How can a nanobody grip a surface where greasy side chains lie among charged ones? That is the problem posed by this ketosteroid isomerase family protein from an unclassified Pseudomonas. Its site spans helices, a loop and adjoining strands, and a binder must cover the hydrophobic parts without stranding polar groups away from water. All structures and outcomes here are computed, with binding inferred from models of the complex rather than measured.

The target sequence is: MMINLQSLILPFIRSFYGEVICSPKRLAGLYCEGSVYYAAGNALKGTPEIVQGLEWRSQMTHQIHSSNILPYGDALLVVVIGELIGADTGARQCFYETFVIVQQSEGRVNVSCQSFLVGGDKLL

The starting nanobody is: EVKLVESGGGLVQPGGSLRLSCAASGSISSFLAIGWYRQTPGKQRDLVADIHSNGSLDYGDSVKGRFTISRDNTKNTVYLQMNSLKPEDTAVYYCYGLGADWRFYWGQGTQVTVSS

Predicted complex (target, then binder):
Amino acid sequence: MMINLQSLILPFIRSFYGEVICSPKRLAGLYCEGSVYYAAGNALKGTPEIVQGLEWRSQMTHQIHSSNILPYGDALLVVVIGELIGADTGARQCFYETFVIVQQSEGRVNVSCQSFLVGGDKLL
Amino acid sequence: EVKLVESGGGLVQPGGSLRLSCAASGSISSFLAIGWYRQTPGKQRDLVADIHSNGSLDYGDSVKGRFTISRDNTKNTVYLQMNSLKPEDTAVYYCYGLGADWRFYWGQGTQVTVSS
């Protein structure tokens, strides 16, 4: 039975950001060989590179402000806007993260493409 | 294989209370999230409440203040205490879990009917 991905997006968003802060290695099941993560001007491909590229984020607090969910064919495009907060300084930077999410057989959720951008006062 | 089994549904009058239980075949502490969705005929399943692996809780807007989710790790059970029930709470309630494998697991559902 295939469940509508839109109804599952809140648990997905919260679980992703919970794990990225606490235990990025637990995100490994979200990716596959074809997954790509764009961050800091780099394209990281496949689970080992992506998980390694996510590890620095456990040093930051992520506050989610809003999200949009866009159906696109058999995939779901998820856009998240929030803030990164430095643990020691309280300094804030906006972040913008996008996920292309596909549902595999038997309810497995995979991220086929992901983009993480940091902006705000730093650029401006 | 993970199995989730709900119990505690039934017929209740408006203003009444019910407590749903969801027994898991594996340790509930291994889920990234565990909780409850509900579905009325012809509509998508809506989040009712869940508990995330870091202990944080979330509630759907329409149930906040009336429903309470909790867990007992020693019994591998998640509970949904539903107070001040309204006719619009009538639905099939599904236990769900997001496993560490990033797979969604579902129970078979339990009917809750709020009617005089």
């Amino acid at each position: 039975m295939m469940i509508n991905l839109q109804s599952l997006i809140l648990p997905f968003i919260r679980s992703f950001y919970g794990e990225v802060i606490c235990s990025p290695k637990r995100l490994a099941g979200l990716y596959c060989e074809g997954s790509v993560y764009y961050a800091a001007g780099n394209a990281l491909k496949g689970t080992p590179e992506i998980v390694q590229g996510l590890e620095w984020r456990s040093q930051m607090t992520h506050q989610i402000h809003s999200s949009n969910i866009l159906p696109y064919g058999d995939a779901l495009l998820v856009v998240v806007i929030g803030e990164l907060i430095g643990a020691d300084t309280g300094a804030r930077q906006c972040f913008y993260e996008t996920f292309v999410i596909v549902q595999q057989s038997e309810g497995r959720v995979n991220v086929s493409c992901q983009s993480f951008l940091v902006g705000g006062d730093k650029l401006l | 294989e993970v199995k989730l089994v709900e119990s505690g549904g039934g017929l209740v009058q408006p203003g009444g209370s019910l407590r749903l239980s969801c027994a898991a075949s594996g340790s509930i502490s291994s889920f990234l999230a565990i909780g409850w969705y509900r579905q009325t005929p012809g509509k998508q399943r809506d989040l009712v409440a869940d508990i995330h692996s870091n202990g944080s809780l979330d509630y759907g807007d329409s149930v906040k203040g009336r429903f309470t989710i909790s867990r007992d790790n020693t019994k591998n059970t998640v509970y949904l205490q539903m107070n001040s029930l309204k006719p619009e709470d009538t639905a099939v309630y599904y236990c769900y879990g997001l496993g560490a494998d990033w797979r969604f697991y579902w129970g078979q559902g339990t009917q809750v009917t709020v009617s005089s």

Residues are numbered sequentially along each chain, not by an antibody convention. Each variant is built on and compared with the reference, the best design so far.

Would discarding R103L mean missing a better binder?

Prediction: No, it should bind about the same. In CDR3, arginine hydrogen-bonds to the backbone of target E106 and lies against E106, G107 and R108. Leucine keeps only the R108 contact, suggesting that the others add little. The reference stands.

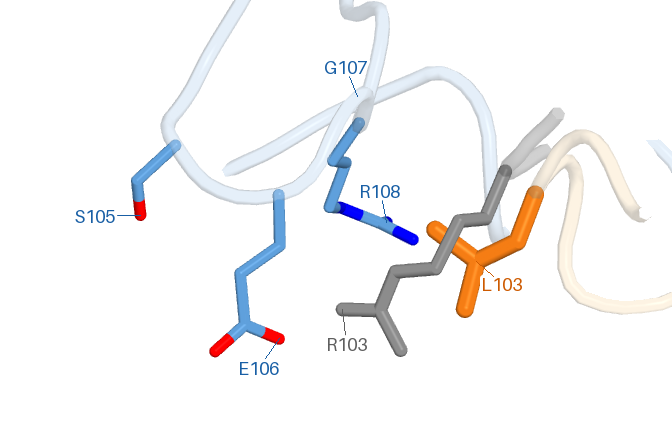
R103L beside target S105 to R108, with the old side chain gray, the new one orange and the target's residues blue. Here and below, any dashes link polar atoms that lie close in one sampled model; some don't hold up in repeat predictions, and the text doesn't count them.

How does H52Y compare with the reference in affinity?

Prediction: It outperforms it in the model. The CDR2 histidine rests against target R14, whereas tyrosine reaches P11 too. The larger ring probably covers more of the helix, and proline is a good partner for an aromatic face. H52Y is carried forward.

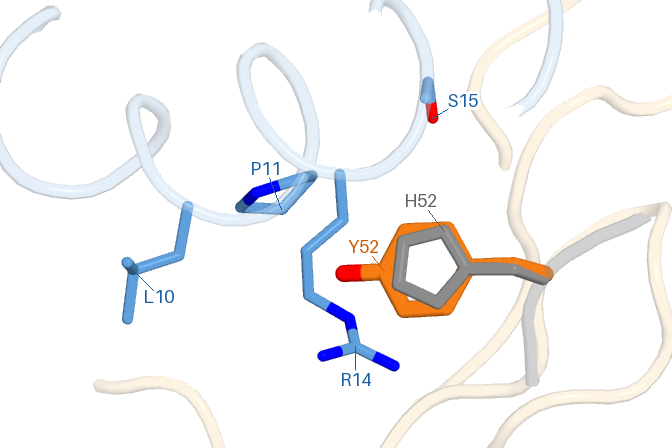
H52Y with target L10, P11, R14 and S15.

What does N54S do to the bound state?

Prediction: Its computed stability is essentially unaltered. The CDR2 asparagine only grazes target G18, and the shorter serine makes no lasting contact, so there seems little to lose. The change is set aside.

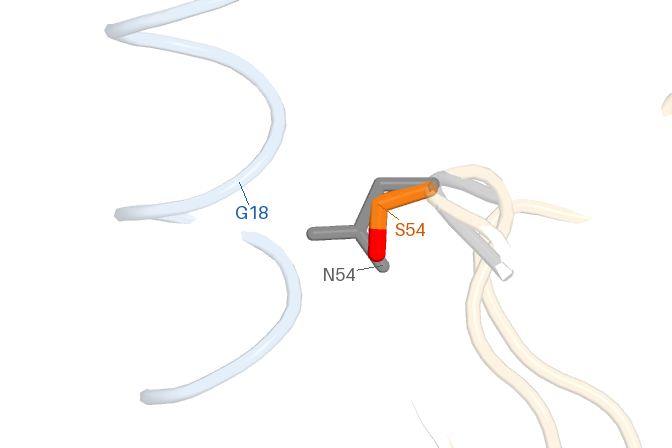
N54S near target G18.

With S56T and L57I, does the binder hold on as well as before?

Prediction: Yes, about as well. In CDR2, position 56 trades a hydrogen bond to target R14 for a glancing touch, and position 57 loses its faint contact with R14. These interactions appear dispensable, and neither change is kept.

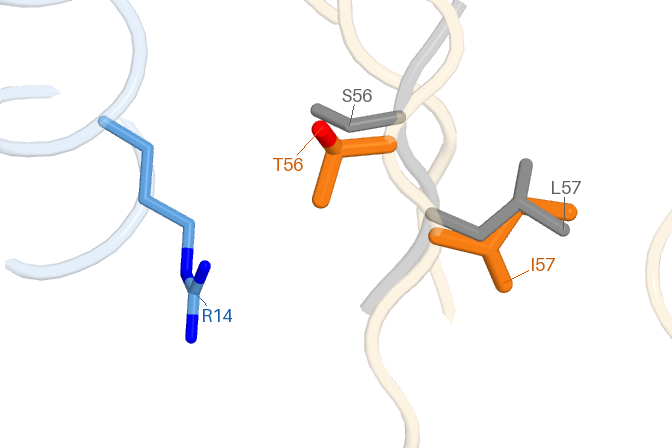
S56T and L57I beside target R14.

Do N54Q and D101L make the binder less sticky?

Prediction: No, it is expected to be stickier. Glutamine, longer than asparagine, settles against target G18. In CDR3, D101 only brushes target G29 and R108, while leucine lies against R108 and hydrogen-bonds to it through its own backbone. Either closer fit could explain the gain, and both changes enter the reference.

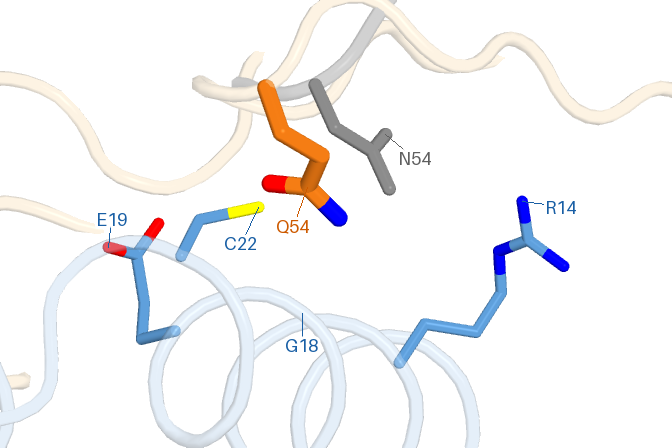
N54Q with target R14, G18, E19 and C22.

Would leaving out F31Y cost us a better binder?

Prediction: No, modelled binding is about level. The CDR1 phenylalanine skims target R26, and tyrosine finds no steady partner. Binder Q54 gains contact with target C22, without evident benefit. F31 stays.

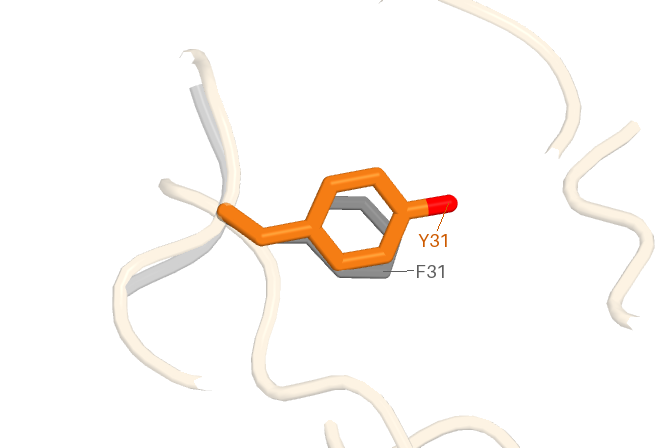
F31Y, with no target residue close enough to draw.

How does the variant with S53Y and R103M compare in affinity?

Prediction: It falls far short of the reference. In CDR2, tyrosine gives up the serine's hydrogen bond to target E19 and leans on G18 and C22, while binder Y52 and Q54 lose contact with P11 and G18, respectively. Methionine stays against target G107 and R108 but loses hydrogen bonds to S105 and E106. Since R103L was tolerated, crowding at 53 is the likelier cause, though neither change is tested alone. Both are dropped.

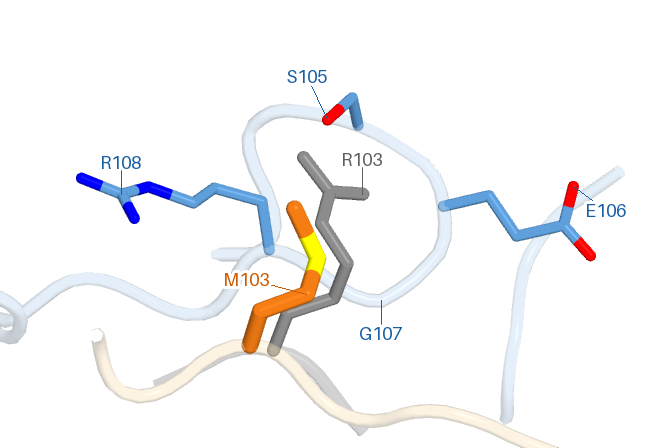
R103M beside target S105, E106, G107 and R108.

How does G99E affect the bound state?

Prediction: The modelled complex is stabilised. Neither glycine nor glutamate at this CDR3 position makes steady contact with the target. Elsewhere, binder Q54 gains a hydrogen bond to target E19 and contact with C22, and binder Y96 reaches target L8. Replacing a flexible glycine may steady the loop, but the contacts do not establish this. G99E joins the reference.

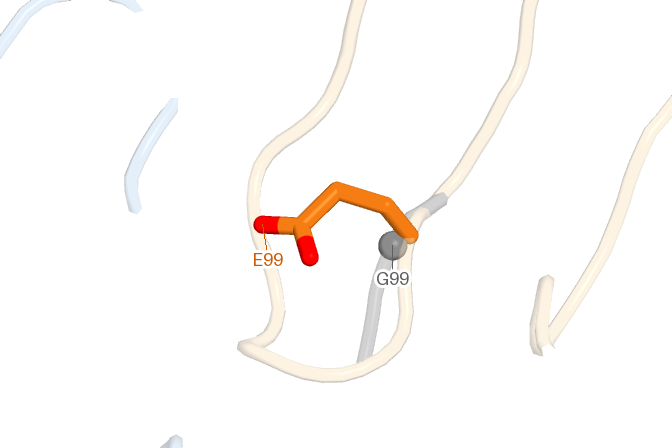
G99E, with no target residue near enough to show.

Does D50P hold onto the target as well as the reference?

Prediction: No, its computed hold is far weaker. The CDR2 aspartate only brushes target P11, and proline loses even that. Binder Y96 and F104 also lose contact with target L8 and L5, respectively. The loss could reflect a missing charge or a disturbed local structure. D50 stays.

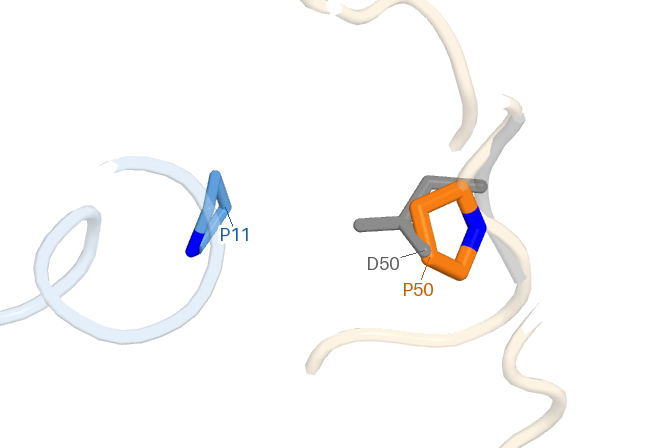
D50P near target P11.

Is the binder less sticky with Y96W?

Prediction: Yes, it is expected to be less sticky. At the base of CDR3, both rings lie against target L8 and P11, so the contacts do not explain the decline. The bulkier ring may simply fit less well. Y96 is retained.

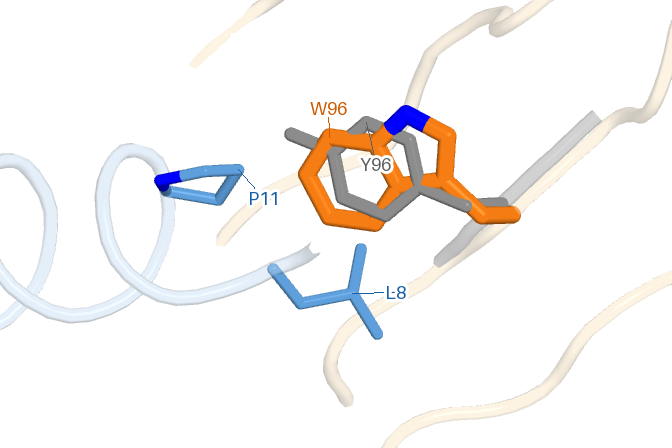
Y96W with target L8 and P11.

Would discarding F104G mean missing a better binder?

Prediction: No, expected binding declines sharply. The CDR3 phenylalanine nestles among target L5, L8, P11, F12 and V109, and its backbone hydrogen-bonds to that of G107. With glycine, no reliable bound arrangement emerges, probably because the hydrophobic hollow is left empty and the loop loosens. F104 stays.

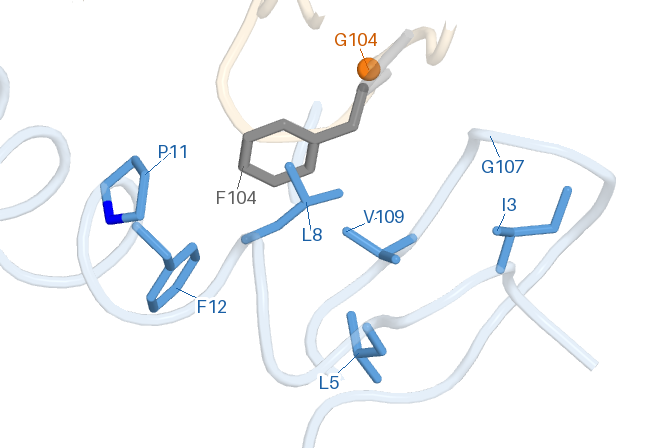
F104G with target I3, L5, L8, P11, F12, G107 and V109.

How does D50V compare with the reference in affinity?

Prediction: It falls far below it. Valine grazes target P11 just as aspartate does. Contacts shift elsewhere: despite some gains, binder Y37 leaves target P11 and binder W102 loses its backbone bond to target V109. With proline also unfavourable, aspartate may help by supporting the binder's structure or offering negative charge near target R14. D50V is dropped.

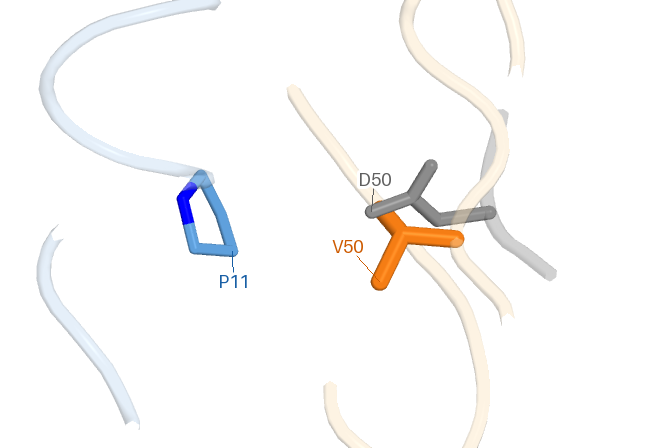
D50V near target P11.

What is the impact of Y52Q on the bound state?

Prediction: The modelled complex is destabilised. Tyrosine covers target P11 and R14, whereas glutamine merely skims R14 and S15, and binder L32 and Q54 lose interactions with target E19. Together with H52Y, this suggests that a broad aromatic face suits the spot. Y52 stays.

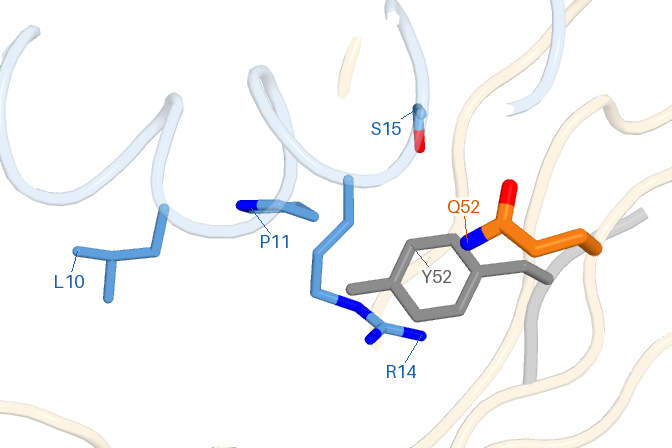
Y52Q with target L10, P11, R14 and S15.

With A33L and Y96D, does the binder hold on as well as before?

Prediction: No, far less well, and the model cannot place it with confidence. In the reference, A33 in CDR1 lightly touches target S15, and Y96 covers target L8 and P11. Leucine might crowd the helix, while aspartate would put charge against a greasy patch. Their effects cannot be separated, and neither is kept.

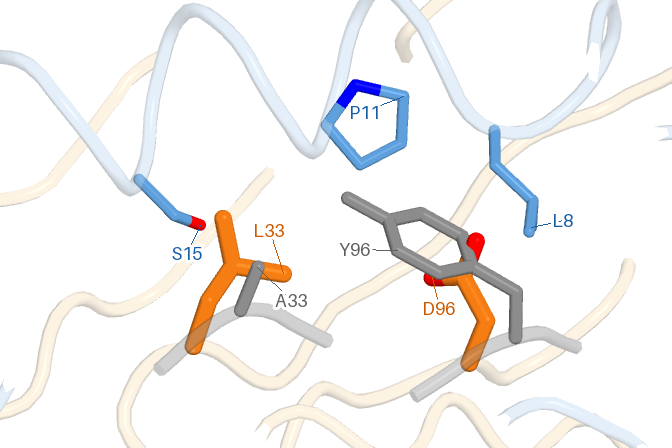
Y96D and A33L with target L8, P11 and S15.

Does Y96F make the binder less sticky?

Prediction: Yes, its computed stickiness drops greatly. Phenylalanine keeps target P11 but loses L8, while binder Y37 also leaves L8 and binder Y52 leaves P11. A new salt bridge from binder D50 to target R14 does not rescue it. Tyrosine's hydroxyl, absent from tryptophan too, may help position the ring, although it shows no hydrogen bond to the target. The reference stands.

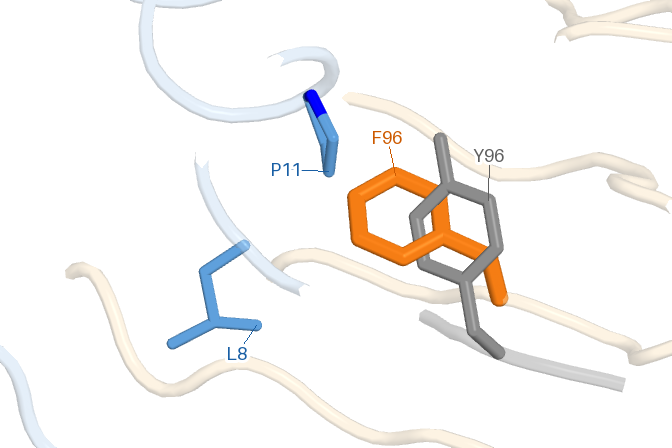
Y96F with target L8 and P11.

Would passing over Q54D and W102M cost us a better binder?

Prediction: No, expected binding falls steeply, and no trustworthy complex is found. In the reference, Q54 meets target G18 and C22 and hydrogen-bonds to E19. W102 in CDR3 sits among target F12, S15, F16, L27, G29 and L30, with hydrogen bonds to the backbones of R26 and V109. Aspartate could repel E19, and methionine could underfill the pocket, so either may be responsible. Both are dropped.

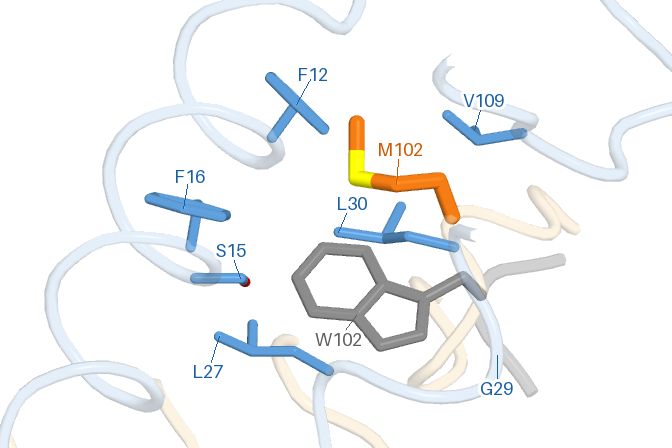
W102M, laid onto the earlier design's pose, with target F12, S15, F16, L27, G29, L30 and V109.

The best design overall carries H52Y, N54Q, G99E and D101L. It is predicted to bind far better than the starting nanobody, with a confidently modelled interface.

Its sequence is: EVKLVESGGGLVQPGGSLRLSCAASGSISSFLAIGWYRQTPGKQRDLVADIYSQGSLDYGDSVKGRFTISRDNTKNTVYLQMNSLKPEDTAVYYCYGLEALWRFYWGQGTQVTVSS

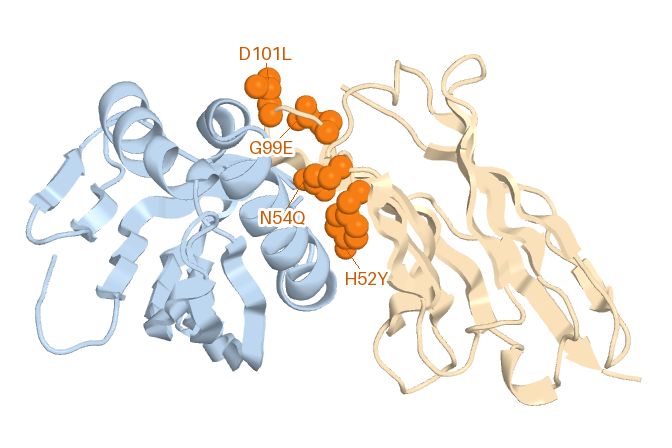
The final complex, with the target pale blue, the binder pale orange and side chains that differ from the start as orange spheres.

What, then, does this target want? The predictions favor aromatic cover for its hydrophobic surface: binder F104 in the hollow around target L8 and F12, W102 in the neighbouring pocket, Y52 across target P11 and R14, and specifically tyrosine at 96. Framework Y37 and W106 extend this cover, though neither is varied.

Around the rim, the favored design offers target E19 uncharged hydrogen-bonding partners in binder S53 and Q54, and pairs binder D58 with target R14. It also keeps D50 and E99, whose benefits seem indirect, and L101, whose contribution is not separated from that of Q54. Binder positions 31, 56, 57 and 103 tolerate the similar-sized or conservative replacements tried there without other changes to 53. The predictions argue against removing the central rings or replacing D50 with a nonpolar residue and, less certainly, against bulk at 33 or 53 and negative charge at 54 or 96.